# Side-chain substitutions in a minibinder against a PhiE125 gp8 family phage protein

The site on this PhiE125 gp8 family phage protein, from Gammaproteobacteria, posed a mixed chemical problem. An arginine-rich polar surface lay beside a patch of methionine, leucine and valine, so a binder had to cover nonpolar side chains while offering partners to the charged and hydrogen-bonding groups it shielded from water.

Target sequence: MIRSRLIAPPAVEPVTLGEAKAQARVEHDDDDELILRLIASARSSAEQRTGRALITQTWEQRGRPQGGMIELRRWPAVEVLSVSVGSGPLDTEAWRAELGEFPEVEVLADQNAEVTVTYVAGYGGTAEDVPVPIRQWILIAVDTMYELREAEVTGTIVSRVGYVDGLLNDYRVPVG

The starting design was a 63-residue minibinder that met the site mainly through two helices.

Starting sequence: MYSQQVDELSDAISLFSEELMKVLNSEDFNEEKASALTSMIMILAADLKKALEDFDPDERRNQ

Modelled complex:
């Protein structure tokens, strides 16, 4: 079973407070803390639904190689920092990596045990590095969640969530 | 501590659960709002479940 742990979180969000307020037509500052929480939640949701790391972040992934191969769960992968077995790192000559889309690590040494891969994933360090459709999805999700907190909600708000999910379709990482 | 994503999704679920309780306690039950809040909670819970399937807080015990 594959297990993952976030080692270094993203330094910024894919959208700003100002952008989220503009999307939701919020012209006051009374709900700034709430909107920041909604941004974090929407970013988390986008990452879970796509299987992608948006802003540069570092993950640890543990699993047993299948045919010597470990498929990295978060795309796009930027750099493999280390590959370890048990408590010790392997020499860099004992593994090789394919990065970007369809990222994987091949363990060249004869390994029967669980391997730990530490790697960097994401589109980059700034909001502008994240694809526009994903950023737009996040803004719409925040607006939707903000509206649900208010009084006059109709069934069309649920339809809006379904509509904007199409913005993520081209970015979904295939699941095995 | 679990992961940042687990904490953030859990926070959103809590927010909307509180909002749903307000609707359910209202004398004038707003079915449309209750349905929309329930749908949002379900969506967030699915995301949380996916995040938890990746997470292992006791790594040594699960090996």
């Amino acid at each position: 079973m594959i297990r993952s742990r976030l080692i270094a979180p993203p330094a910024v969000e894919p959208v700003t407070l100002g952008e989220a307020k503009a999307q939701a037509r919020v012209e006051h500052d009374d709900d700034d803390e709430l909107i920041l929480r909604l941004i974090a939640s929407a970013r988390s949701s986008a990452e879970q639904r796509t299987g992608r790391a948006l802003i540069t972040q570092t993950w640890e992934q543990r699993g047993r190689p299948q045919g010597g191969m470990i498929e990295l769960r978060r795309w796009p992968a930027v750099e493999v920092l280390s590959v370890s077995v048990g408590s010790g790192p392997l020499d860099t000559e004992a593994w090789r990596a394919e990065l970007g889309e369809f990222p994987e690590v091949e363990v060249l040494a004869d390994q029967n045990a669980e391997v730990t891969v530490t790697y960097v994933a994401g589109y980059g360090g700034t909001a502008e590095d994240v694809p526009v459709p994903i950023r737009q999805w996040i803004l719409i999700a925040v607006d939707t969640m903000y509206e649900l907190r208010e009084a006059e909600v109709t069934g069309t708000i649920v339809s809006r969530v379904g509509y904007v999910d199409g913005l993520l379709n081209d970015y979904r990482v295939p699941v095995g | 501590m679990y992961s940042q994503q687990v904490d953030e999704l859990s926070d959103a679920i809590s927010l909307f659960s509180e909002e749903l309780m307000k609707v359910l306690n209202s004398e004038d039950f707003n079915e449309e709002k209750a349905s929309a809040l329930t749908s949002m909670i379900m969506i967030l819970a699915a995301d949380l479940k996916k995040a938890l399937e990746d997470f292992d807080p006791d790594e040594r015990r699960n090996q």

All structures and binding effects described here were predicted by computation, and none was measured. Each candidate was built from, and compared with, the best design up to that point, called the current lead.

## S39R and D54E

Against the starting design, S39R with D54E was predicted to win on binding. In binder helix 2, S39 had rested against target V158, whereas R39 reached V161 and formed a salt bridge with D165. Binder E54 kept the backbone hydrogen bond to target S4 and the salt bridge to R74, but met R73 through packing instead of an ion pair. Binder A36, M40 and I43 gained contacts with target V158, V161 and D165, respectively, while binder L15 left target L34. Broader coverage by helix 2 may have helped, although neither substitution was isolated. Both were carried forward.

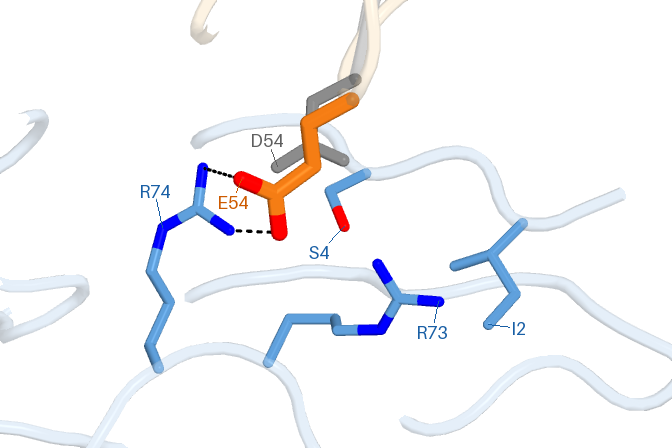
D54E beside target S4, R73 and R74, with the old side chain in gray, the new one in orange and target residues in blue. In every panel, a dashed line is a polar contact in that particular model; the text goes by what most predictions agree on, which may be fewer bonds.

## A51N

In the A51N candidate, predicted recognition of the target was poorer than in the current lead. This helix 2 position still lay against target Q48 but lost its backbone hydrogen bond to it, and binder Q4 lost contact with target L6. The larger asparagine may have disturbed a close approach that alanine allowed. A51 was retained.

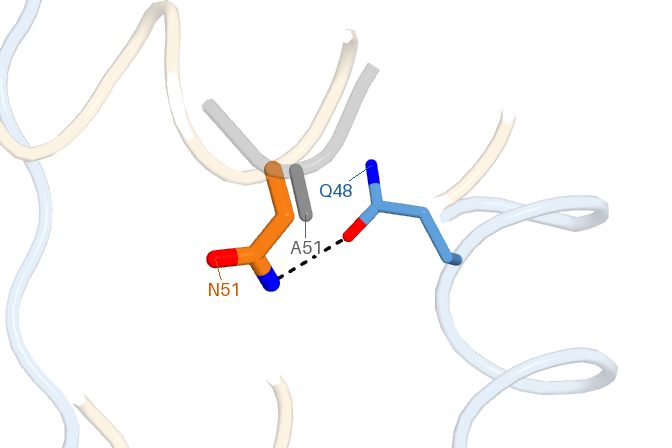
A51N beside target Q48.

## R39N

The computed effect of R39N was inconsequential. The shorter, neutral side chain gave up both target V161 and the salt bridge to D165. Binder I43 also left D165, while binder Q4 gained a hydrogen bond to target R43. The arginine's ion pair therefore appeared dispensable, although R39 stayed in the lead.

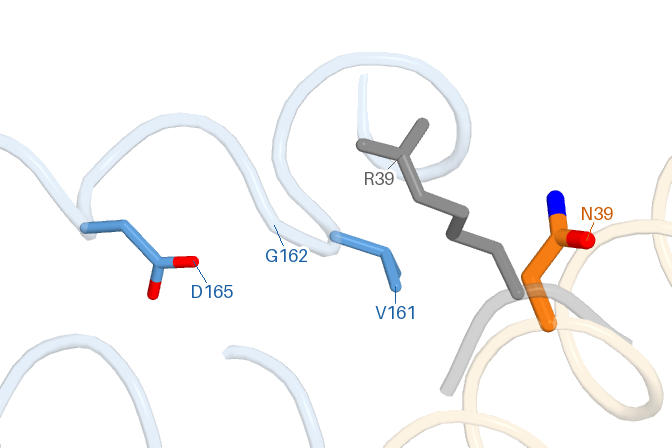
R39N with target V161, G162 and D165.

## E32I and D58E

With E32I and D58E, predicted binding held steady. Position 32 in helix 2 only grazed the region around target I157 and V158 with either side chain, and loop position 58 had no stable target partner before or after. The isoleucine probably buried too little surface to matter. Neither substitution was kept.

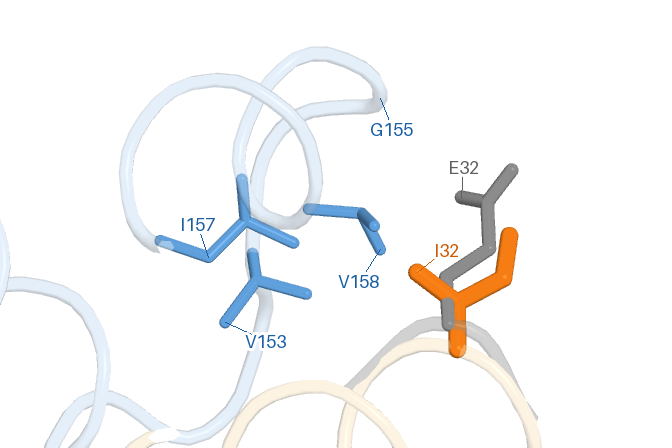
E32I near target V153, G155, I157 and V158.

## D11S and A12T

Against the current lead, D11S with A12T was predicted to tie. In helix 1, serine removed the salt bridge from binder D11 to target R37, while threonine turned a marginal contact with target S41 into packing and a hydrogen bond. The loss and gain may have cancelled, or both may have been small. The lead was unchanged.

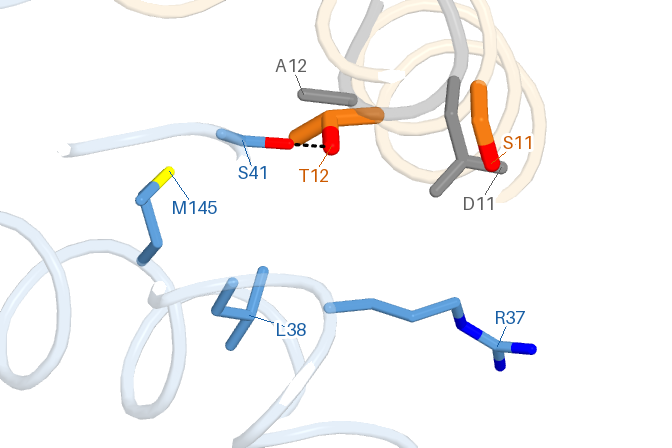
A12T and D11S with target R37, L38, S41 and M145.

## F16W

In the F16W candidate, modelled recognition was far poorer than in the current lead. Binder F16, in helix 1, had packed against target M145 and L148; tryptophan kept both and added R149. The contacts alone did not explain the large loss, although the bulkier indole may have fitted this patch poorly. The substitution was discarded.

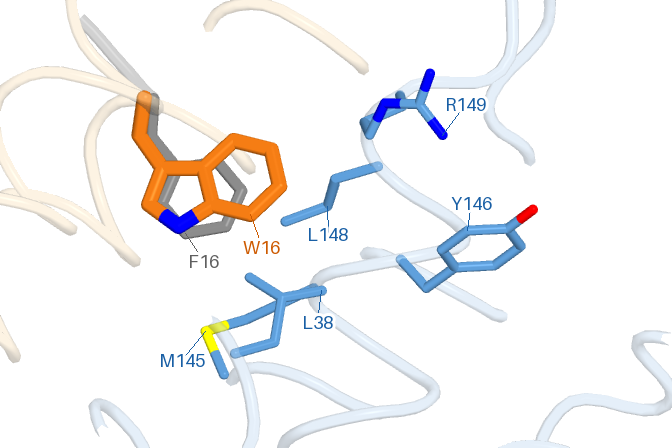
F16W among target L38, M145, Y146, L148 and R149.

## K33W

The computed verdict on K33W was strongly detrimental. The helix 2 lysine had hydrogen-bonded to the backbone of target E150 and lain against V153. Tryptophan kept V153 but bonded to the backbone of L148 instead, and binder Q4 lost target L6. A flexible chain ending in an amine plausibly suited this target loop better than a rigid ring did. K33 was retained.

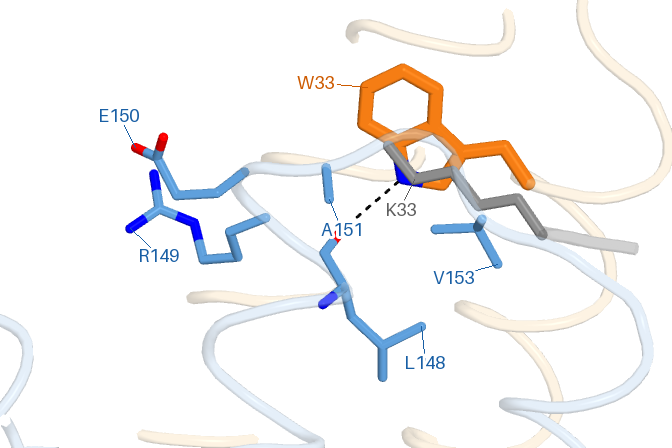
K33W with target L148, E150 and V153.

## L37V

For L37V, predicted binding remained about the same. Shortening this helix 2 side chain reduced its packing against target L148 to a glancing contact. The tolerance suggested a minor role, perhaps because binder F16 and M40 also covered L148. The lead kept leucine.

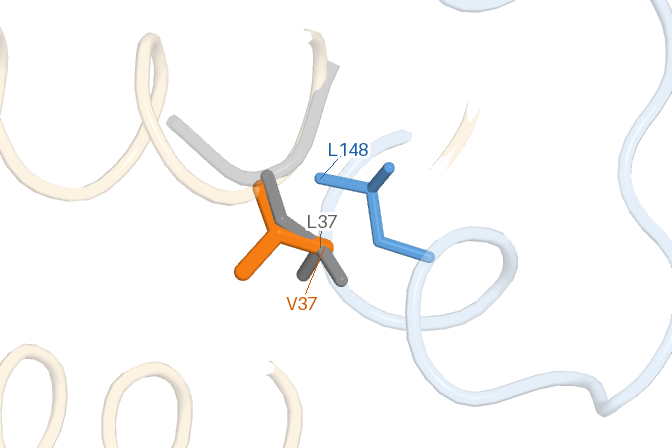
L37V beside target L148.

## A12K

Against the current lead, A12K was predicted to lose by a wide margin. The helix 1 alanine had only brushed target S41, whereas lysine packed against it and the binder shifted position. Helix 2 lost the contacts from binder A36 to target V158 and from binder R39 and I43 to target D165. A long, positive side chain was probably hard to accommodate here, and it was not adopted.

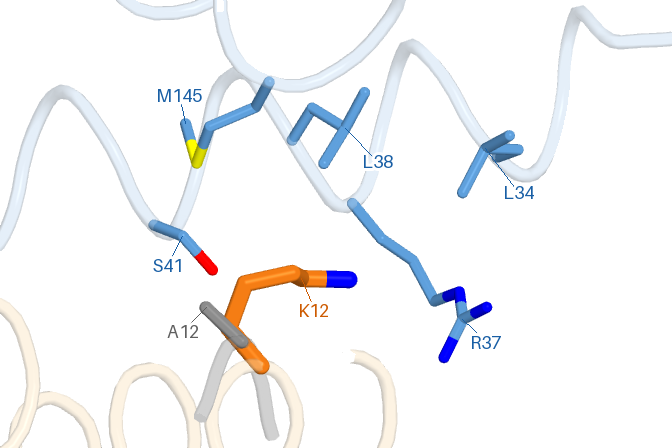
A12K among target L34, R37, L38, S41 and M145.

## M40F

With M40F, modelled recognition fell below that of the current lead. The helix 2 methionine had contacted target M145, L148 and V161, and phenylalanine added V164 to these. No lost contact accounted for the decline, but a flexible thioether may have conformed to this nonpolar surface better than a flat ring. M40 stayed.

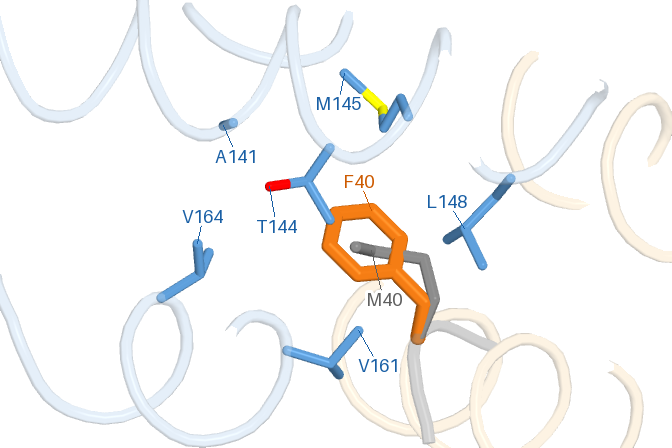
M40F with target M145, L148, V161 and V164.

## I43M

The computed effect of I43M was beneficial. In helix 2, isoleucine had packed only against target D165, while methionine also reached R49 and V164. Its longer, unbranched chain appeared to fill space between two target helices, where even charged residues offer methylene groups for packing. This candidate became the current lead.

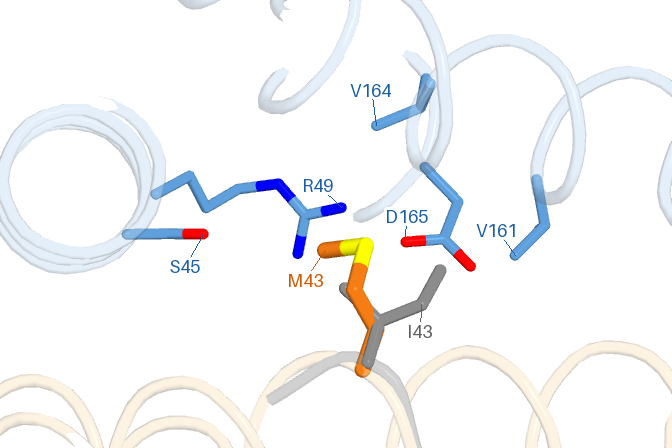
I43M with target R49, V164 and D165.

## D47E and D56A

With D47E and D56A, predicted binding deteriorated sharply. In helix 2, E47 preserved the hydrogen bond to target S45 and the salt bridge to R49 but lost contact with Q48. In the following loop, alanine removed the salt bridge from binder D56 to target R62 and its packing against R3. Binder A36 also left target I157 and V158, and binder R39 lost its ion pair with target D165. Either the missing charge or the longer acid could have been responsible. Neither substitution was kept.

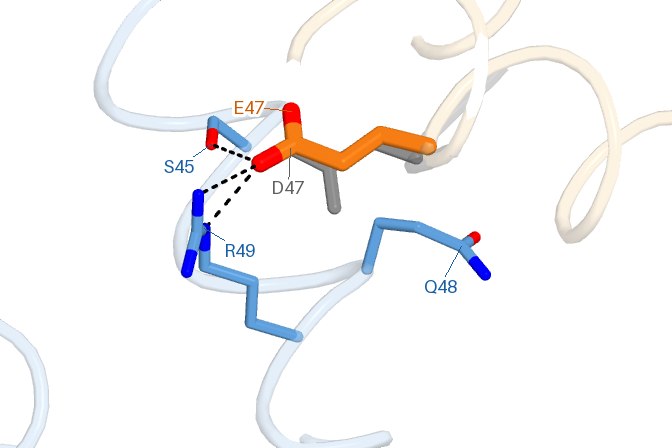
D47E beside target S45, Q48 and R49.

## A12L and F16M

A12L with F16M was predicted to lose to the current lead. In helix 1, leucine packed against target S41 and M145, where alanine had only skimmed S41. Methionine at binder position 16 retained target L148 but lost M145. Leucine may have crowded its neighbor away from M145, although the two effects were not separated. The pair was discarded.

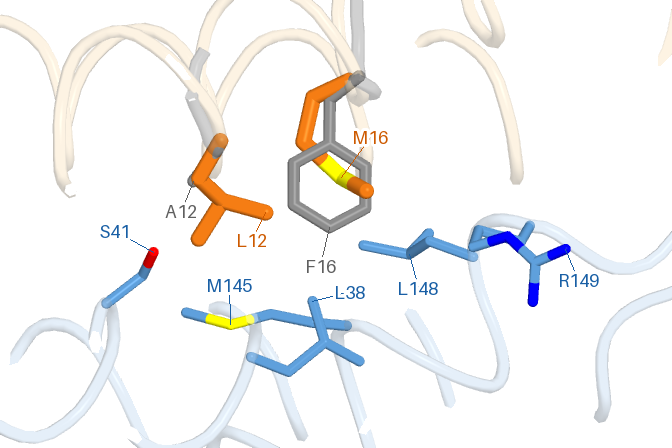
F16M and A12L with target S41, M145 and L148.

## K50N

In the K50N candidate, predicted recognition was about equal to that of the current lead. The helix 2 lysine had made only faint contact with target Q48 and R49, and asparagine remained marginal at Q48, consistent with a peripheral position. A salt bridge between binder E59 and target R5 disappeared without evident cost. K50 was retained.

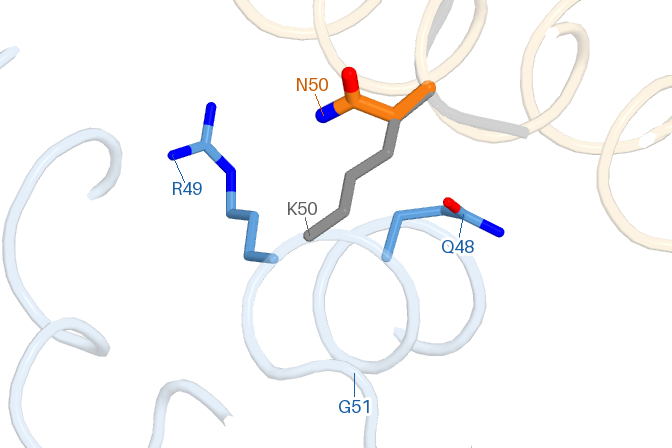
K50N near target Q48, R49 and G51.

## S3E and F16M

The computed verdict on S3E with F16M was favorable. Near the binder's N terminus, S3 had lacked a stable partner, and glutamate lightly touched target L6 and W59. With alanine at position 12, binder M16 held both target M145 and L148, as phenylalanine had. Binder L15 gained target L34 and R37, and binder M40 gained target T144. Methionine may have let the helices settle closer, or the added negative charge may have suited the arginine-rich surface; neither was tested alone. Both entered the lead.

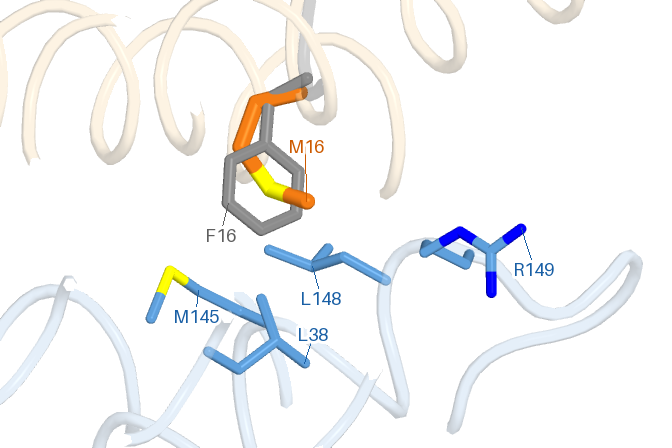
F16M with target L38, M145, L148 and R149.

## E59A

For E59A, predicted binding held steady. This binder loop residue lost its salt bridge to target R5 but still packed against it. Binder D56 gained contact with target R3, and binder M43 lost target V164. The ion pair seemed to contribute little, as is common where water competes for charges. The substitution was not adopted.

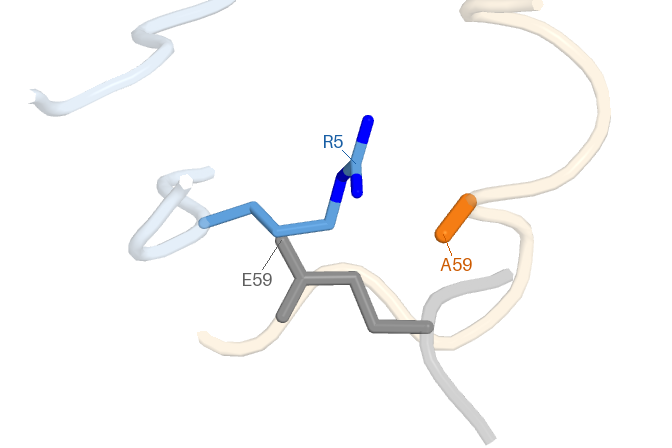
E59A beside target R5, with the old binder laid onto the new pose.

## The final design and what the predictions favored

The best design overall carried S3E, F16M, S39R, I43M and D54E. It was predicted to bind far better than the starting design, and its interface was modelled with confidence.

Final sequence: MYEQQVDELSDAISLMSEELMKVLNSEDFNEEKASALTRMIMMLAADLKKALEEFDPDERRNQ

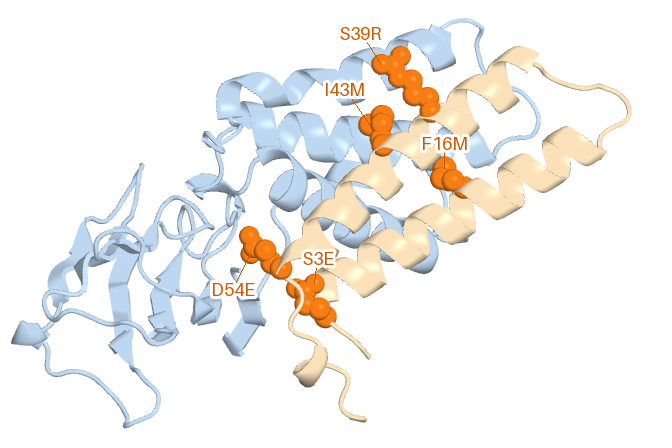
The final complex, with the target in pale blue, the binder in pale orange and side chains that differ from the start as orange spheres.

On the nonpolar side of the site, the predictions favored flexible hydrophobic side chains: binder M16 and M40 over target M145 and L148, and binder M43 reaching target R49 and V164. Single substitutions supported methionine at positions 40 and 43, whereas M16 arrived as part of a pair. Lysine was preferred to tryptophan at binder position 33, beside the backbone of target E150.

On the polar side, the favored design paired binder acids with target arginines: E8 with R43, D11 with R37, D47 with R49, E54 with R73 and R74, and D56 with R62. Binder Q5 added hydrogen bonds to target E47 and Q48, although neither it nor E8 was varied. The predictions supported keeping D47 and D56 together, while the salt bridges from binder R39 and E59 appeared optional.

The predictions also favored small residues at binder positions 12 and 51, with threonine tolerated at 12 alongside D11S. They disfavored lysine at 12, asparagine at 51, tryptophan at 16 or 33 and phenylalanine at 40, even where the larger side chain touched more of the target.